# Minibinder mutants against a Lutimonas ester cyclase

The target is an ester cyclase from Lutimonas.

Target sequence: MSKQYRIAFFFLLLLGCSNTAYQEEKESQHKKTVLDFIDTVWNKKDLNSLDLFFSSEFTRKVNDIEVATENADLTANINVLFIAFPDLKLSVESIVAAENTVFVNWNIKATNTGVFGDNEATGKKIIISGLSRIDLNEESKIIYENVFYNELSLLQQLGYRLLKPNTE

Starting binder: MRKLTDKEAENAKSLLKRLFKNFNEAVAEGDAVKAEQIARMMEGVIGMMEKYYDGEDPEQKALIAEVRAAIAEFRRRQQ

The two are predicted to dock like this:
């Protein structure tokens, strides 16, 4: 190998190592942001701290349906759950970061002691699992969240029943 | 049971308006599954507002009535 190739090869190795360390540090920071968001907002019920975690420009979806793009909507959307399930606890089952995206597999345990939709509190305990995709910007602020969970499981645990399909 | 503050009620009204716009768009597009999902979200917001806010807000009452009427009409057409 010529002196030119050995020098160029050495620079390529340094760039690769630096880029990998930068990515790992960023991914670790993003995971910390998401874990702190979960602890503060979901488990400690602090809806006044959303600005610590969300960018001023963001989108939140639930089961692929857009529910919020500003703090007023986001606050109200989460508060519906806190009213219905005041003892809600969210556990992180696993968390993986890839570049600026964090995936969280979570579990919620709660008791329905508040009003849920048109129904009075049922007193039923629920356990649901879900998966969230969260995209963060370079400042580690959330710019996109899509929360996926089995809504049928939640509704059935609350006493809802499926009607058979109408074949007429 | 905890009552909503005036600020929490205003935030709920803002959310209900956004969901109602999205509901009407889903109905217009013929996406009955999405429209029904949004209807359930709207019912959650309405339940919170009506049961836990003690203030007087004519705009809130009018909005809830309009949303309920639209949900009922949509569901009737699905039967």
């Amino acid at each position: 190998m010529s002196k030119q190739y050995r020098i160029a090869f050495f620079f390529l190795l340094l760039l690769g190592c630096s880029n990998t360390a930068y990515q790992e540090e960023k991914e670790s920071q993003h995971k910390k942001t998401v874990l702190d968001f979960i602890d503060t907002v979901w488990n400690k019920k602090d809806l006044n701290s959303l600005d610590l975690f969300f960018s001023s420009e963001f989108t939140r979806k639930v089961n692929d349906i857009e529910v919020a793009t500003e703090n007023a909507d986001l606050t109200a959307n989460i508060n519906v759950l806190f009213i219905a399930f005041p003892d809600l606890k969210l556990s992180v089952e696993s968390i993986v970061a890839a570049e600026n995206t964090v995936f969280v597999n979570w579990n919620i345990k709660a008791t329905n002691t508040g009003v849920f939709g048109d129904n009075e509190a049922t007193g039923k305990k629920i356990i649901i699992s879900g998966l969230s995709r969260i995209d963060l910007n370079e400042e580690s602020k959330i710019i996109y969240e899509n929360v996926f969970y089995n809504e049928l499981s939640l509704l059935q645990q609350l006493g809802y029943r499926l009607l058979k399909p109408n074949t007429e | 049971m905890r009552k909503l503050t005036d600020k929490e009620a205003e935030n709920a009204k803002s959310l209900l308006k956004r969901l109602f716009k999205n509901f009407n768009e889903a109905v217009a597009e013929g996406d009955a599954v999405k429209a029904e999902q949004i209807a359930r979200m709207m019912e959650g917001v309405i339940g919170m507002m009506e049961k836990y806010y003690d203030g007087e807000d004519p705009e809130q009452k009018a909005l809830i009535a309009e949303v309920r009427a639209a949900i009922a009409e949509f569901r009737r057409r699905q039967q």

All structures and binding outcomes here are computed, and none has experimental backing.

## 1. Asn11Val, Leu15Lys, Asn22Tyr

Three swaps alter the binder's first helix. Asn11 rests on target Ala72, Leu15 lies against target Asp73, Ala76 and Asn77, and Asn22 hydrogen-bonds to the backbone of target Glu66. The mutant's predicted affinity comes out far behind that of the parent (the best design so far, here the starting binder). No reliable bound arrangement emerges. Burying a charge at position 15 may be costly, but the swaps cannot be judged separately.

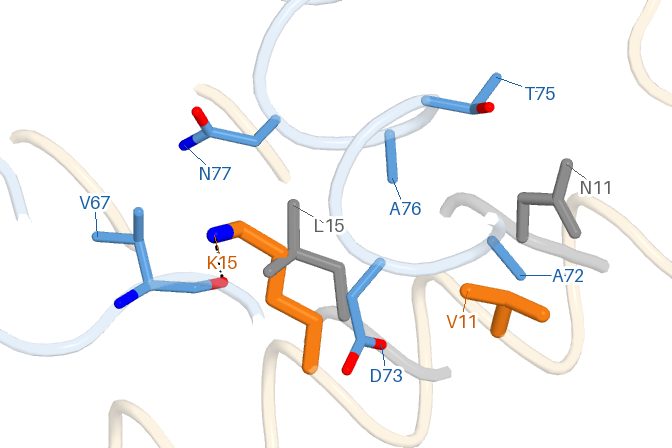
Leu15Lys and Asn11Val near target Ala72, Asp73, Ala76 and Asn77, with old side chains gray, new ones orange and target residues blue. In every panel, a dashed line is a polar contact in that particular model; a bond that most other predictions lack is treated as absent in the text.

## 2. Lys61Glu

This swap reverses a charge in the third helix, where Lys61 has no lasting contact with the target. Modelled binding is about on par with the parent's. Glu61 also stays out of the interface, which probably explains the indifference. The parent stays.

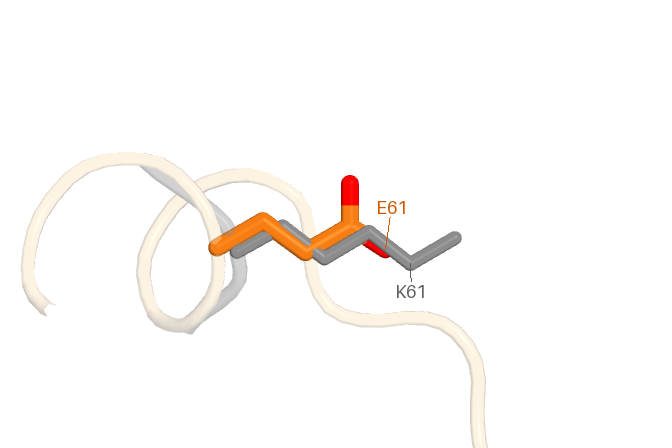
Lys61Glu, with no target residue close enough to draw.

## 3. Arg18Lys

Binder Arg18, in the first helix, forms salt bridges with target Glu66 and Asp73 and hydrogen-bonds to target Thr69. For Arg18Lys, the model expects binding to hold. Lysine keeps the Glu66 and Thr69 bonds and meets target Ala68, though it loses the Asp73 bridge. Either long, positive side chain seems to suit this acidic patch. Arginine is retained.

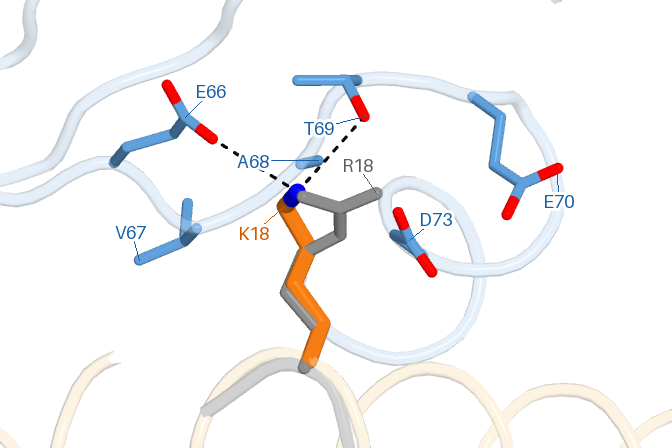
Arg18Lys beside target Glu66, Ala68, Thr69 and Asp73.

## 4. Ile38Val

Ile38, in the binder's second helix, leans on target Ile65. Trimming it to valine is predicted to leave the binder about equally potent. Val38 still reaches Ile65, so the extra carbon appears dispensable. The parent is unchanged.

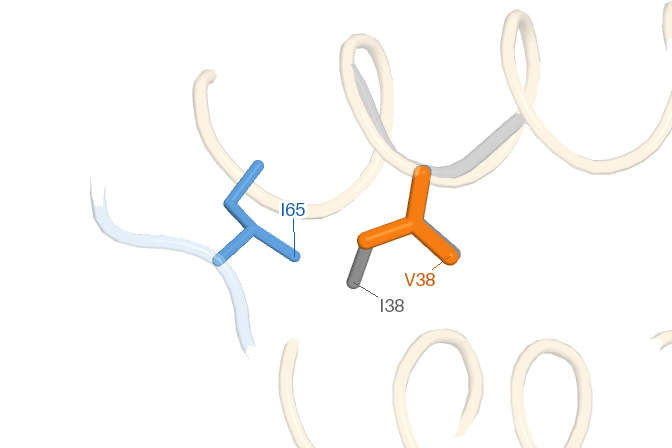
Ile38Val next to target Ile65.

## 5. Met41Phe

One turn along, binder Met41 nestles against target Val62, Ile65 and Val67. The Met41Phe mutant is expected to bind less avidly than the parent. The ring touches the same three residues, but binder Arg18 and Asn22 lose their bonds to target Glu66, and binder Leu15 its backbone bond to target Asp73. A rigid ring may nudge the first helix away where flexible methionine adapts. Met41 stays.

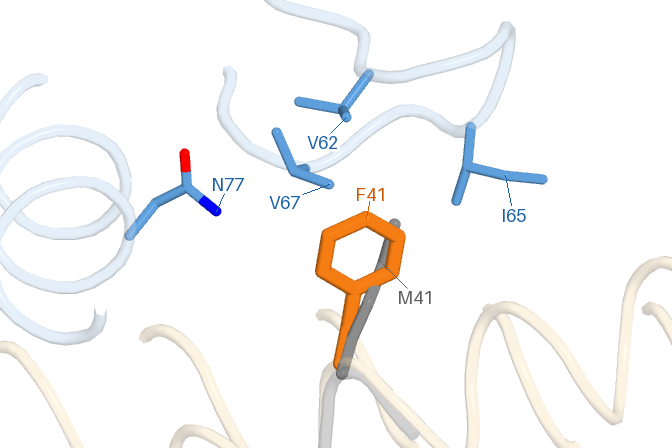
Met41Phe among target Val62, Ile65 and Val67.

## 6. Lys51Glu

Late in the second helix, binder Lys51 touches target Val115 and forms a salt bridge with target Glu120. With glutamate here, computed affinity roughly matches the parent's. The bridge disappears while the Val115 contact survives, suggesting that the ion pair contributes little. The swap is not adopted here.

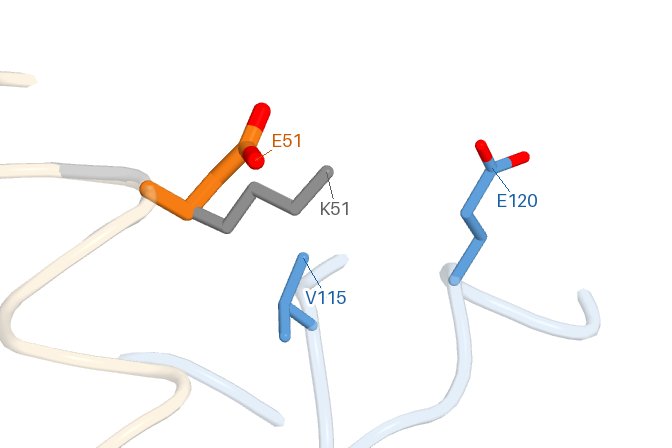
Lys51Glu near target Val115 and Glu120.

## 7. Asn22Glu, Met48Gln, Lys51Glu

Lys51Glu returns with two other swaps. Binder Asn22 bonds to the backbone of target Glu66, and Met48, in the second helix, lies on target Asn79, Val80 and Ile83. Set against the parent, this mutant comes out ahead in predicted affinity and becomes the new parent.

Gln48 hydrogen-bonds to the backbones of target Val80 and Val115 while keeping nonpolar contact with Val80 and Ile83. Binder Leu4 now reaches target Ile83, and binder Glu8 bonds to target Asn79. Glu22 sits near the like charge of target Glu66. Glutamine's blend of packing and polar anchoring is a plausible source of the gain, but no mutant tests it alone.

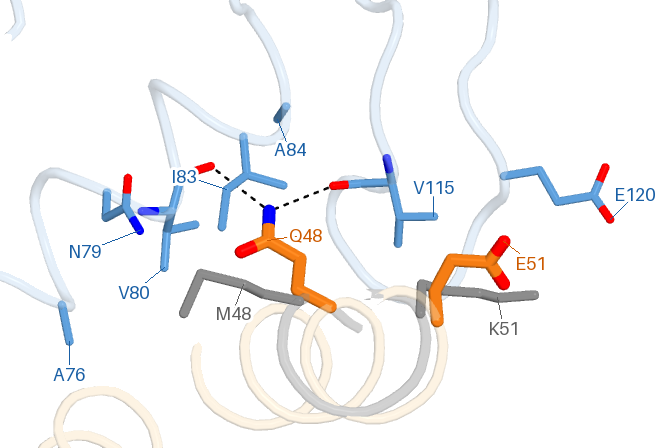
Met48Gln and Lys51Glu around target Val80, Ile83, Val115 and Glu120.

## 8. Glu22Arg

This swap reverses the charge of binder Glu22, which faces the acidic target Glu66. Binding is assessed by the model as roughly level with the parent's. Arg22 turns the apparent repulsion into a salt bridge, yet gains nothing clear, perhaps because water screens charges here. Glu22 remains.

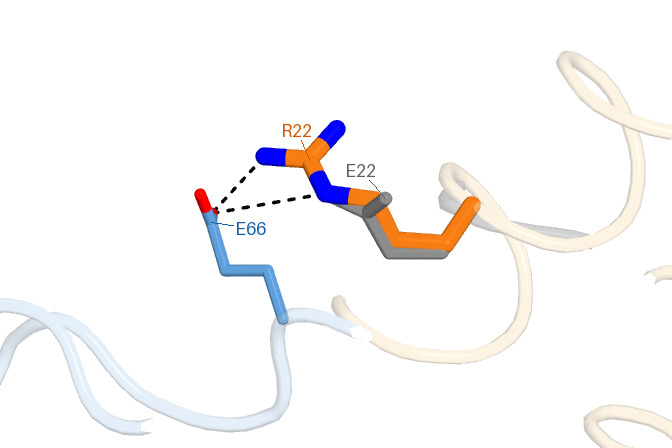
Glu22Arg opposite target Glu66.

## 9. Lys61Glu

The third-helix swap is repeated on the new parent, where Lys61 again has no steady partner on the target. The model expects binding to stay about the same. Glutamate finds no partner either, so lysine is kept.

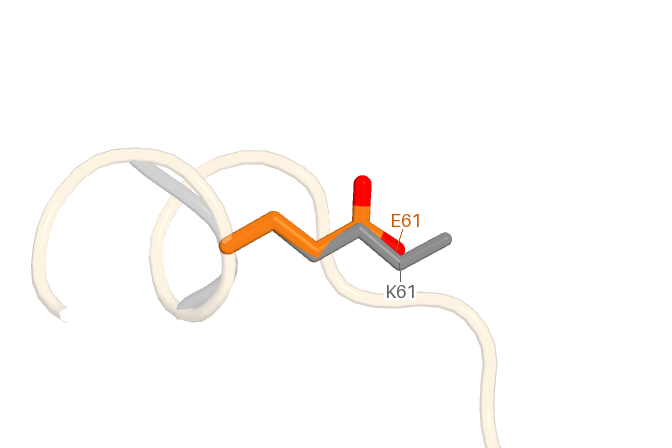
Lys61Glu, with no target residue within drawing range.

## 10. Glu8Leu, Arg18Ala, Tyr52Ile

Three polar side chains become nonpolar. Binder Glu8 bonds to target Asn79, and Arg18 bridges target Glu66 and Asp73. Tyr52, in the second helix, covers target Ile83 and Val115 and bonds to the Val115 backbone. Together the swaps are predicted to make the binder far less potent, and they are dropped.

The binder docks differently, with Leu8 on target Asn63, Asn150 and Leu152, Ala18 on target Phe103, and Ile52 on target Asn150. Losing several directional bonds at once probably leaves too little to specify the original placement.

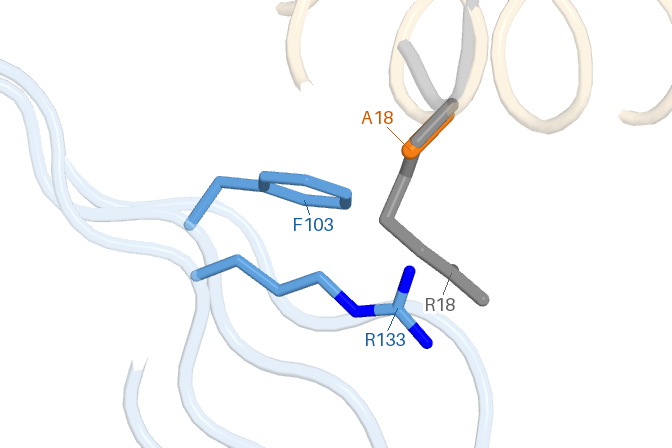
Arg18Ala near target Phe103 and Arg133, with the two binders superimposed.

## 11. Tyr52Trp

Only binder Tyr52 changes, the ring that lies on target Ile83 and Val115. The Tyr52Trp mutant should, by prediction, bind far less avidly than the parent. Tryptophan merely grazes both residues and lacks the bond to the Val115 backbone. This spot seems to need tyrosine's shape and hydroxyl rather than aromatic bulk. Tyr52 stays.

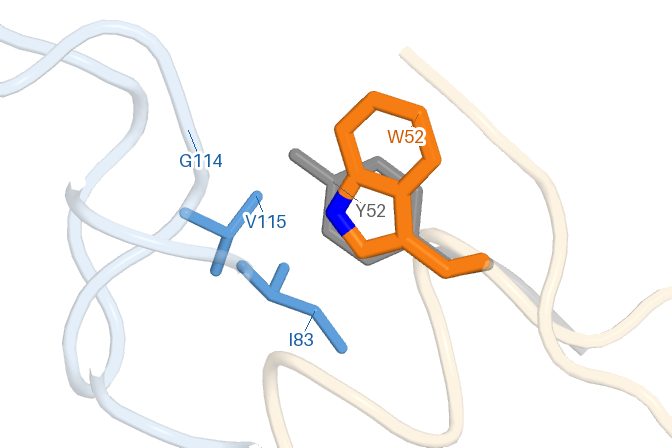
Tyr52Trp beside target Ile83, Gly114 and Val115.

## 12. Gln37Trp

Binder Gln37, in the second helix, touches target Ile65. With tryptophan in its place, computed affinity decreases relative to the parent. Trp37 adds contacts with target Asn63 and Glu151, including a hydrogen bond to the latter, but binder Arg18 no longer lies against target Val67, Ala68 and Thr69. As with Phe41, bulk near target Ile65 may unseat the first helix. The swap is discarded.

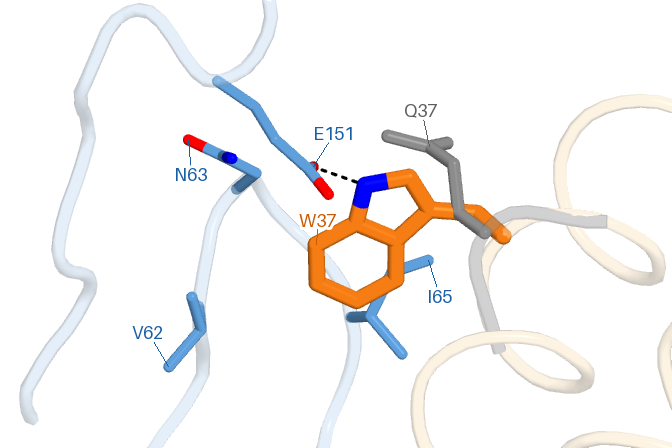
Gln37Trp near target Asn63, Ile65 and Glu151.

## 13. Glu8Tyr, Leu15Met, Gln48Arg

Binder Glu8 bonds to target Asn79, Leu15 sits on target Ala76 and Asn77, and Gln48 links the backbones of target Val80 and Val115. The triple mutant's predicted affinity falls far behind the parent's, and no trustworthy complex is obtained. Arginine may be too long and charged for the snug site at position 48, though either other swap could be responsible. None is kept.

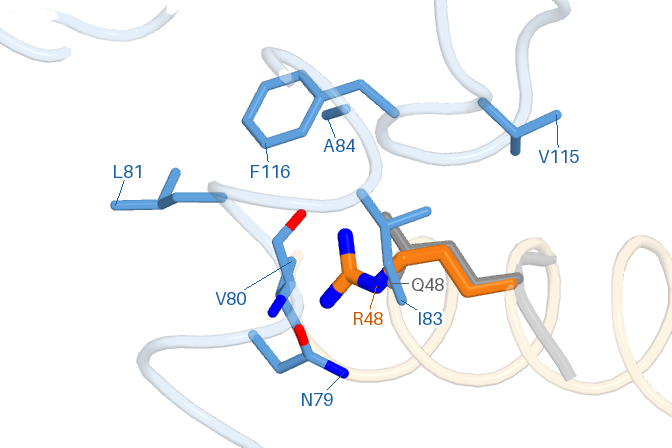
Gln48Arg near target Val80, Ile83 and Val115, with the mutant overlaid on the parent's pose.

## 14. Gly44Arg

Gly44, midway along the binder's second helix, only brushes target Gly117. With arginine here, modelled binding is stronger than the parent's, and the mutant takes over as parent. Arg44 lies against target Phe116 and forms a salt bridge with target Glu151. Its long stem likely fills space that glycine leaves empty while carrying a positive charge to the acid. Arginine also generally favors a helix more than glycine does.

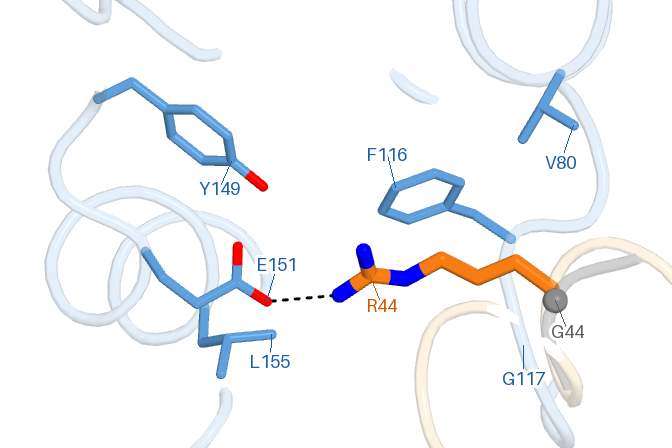
Gly44Arg among target Phe116, Gly117 and Glu151.

## 15. Leu19Val, Glu43Gln, Arg44Tyr

Binder Leu19, in the first helix, lightly touches target Glu66 and Val67. Glu43 sits against the like-charged target Asp118, and Arg44 engages target Phe116 and Glu151. For these swaps, the model expects binding to fall sharply.

The binder shifts: Val19 and Gln43 hold no contacts, Tyr44 just skims target Val80, and binder Arg18 lets go of target Val67 and Thr69. Losing the Arg44 salt bridge plausibly contributes, but its share is unknown. The parent stands.

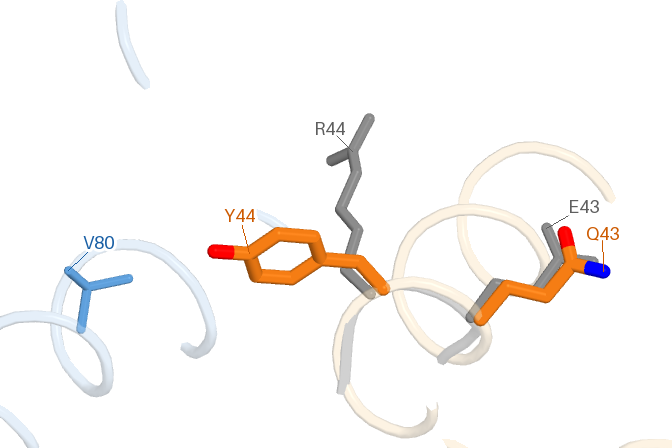
Arg44Tyr and Glu43Gln with target Val80, the two binders superimposed.

## 16. Glu22Asn, Arg44Ser, Tyr52Val

These swaps shorten binder Glu22, beside target Glu66; Arg44, on target Phe116 and Glu151; and Tyr52, on target Ile83 and Val115. The mutant is expected to bind less avidly than the parent. Asn22 regains its bond to the Glu66 backbone and Ser44 finds the backbone of target Gly117, but Val52 scarcely reaches its partners. The new bonds apparently cannot replace what the larger side chains supply. The swaps are not kept.

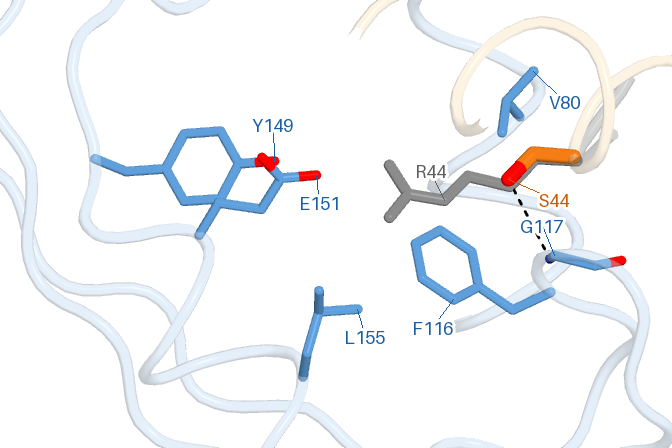
Arg44Ser near target Phe116, Gly117 and Glu151.

## The resulting design

The best design is mutant 14, carrying Asn22Glu, Gly44Arg, Met48Gln and Lys51Glu. It is predicted to bind far better than the starting binder, with a confidently modelled interface.

Final binder: MRKLTDKEAENAKSLLKRLFKEFNEAVAEGDAVKAEQIARMMERVIGQMEEYYDGEDPEQKALIAEVRAAIAEFRRRQQ

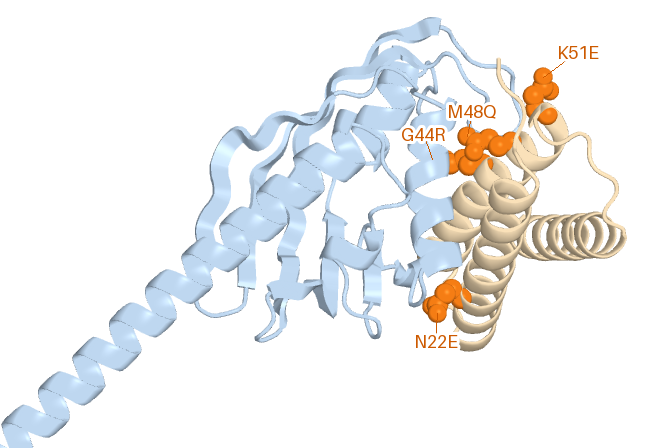
The whole complex, with the target pale blue, the binder pale orange and side chains that differ from the start as orange spheres.

## What this target wants

The predictions favor side chains that combine packing with a well-placed polar bond. On the binder's second helix, these are Arg44 reaching target Phe116 and Glu151, Tyr52 on target Ile83 and Val115, and probably Gln48 between the backbones of target Val80 and Val115. The nonpolar patch around target Ile65 suits flexible Met41 and either isoleucine or valine at binder position 38. On the first helix, arginine or lysine at 18 serves the acidic patch at target Glu66 and Asp73. Binder Glu8 and Leu15 are reasonable to keep, though neither is tested alone.

Charge at binder positions 22, 51 and 61 makes little predicted difference. The predictions argue against bulky rings at 37 and 41, against replacing Tyr52, and against removing several polar anchors together. A new contact is worth judging by whether both helices stay seated.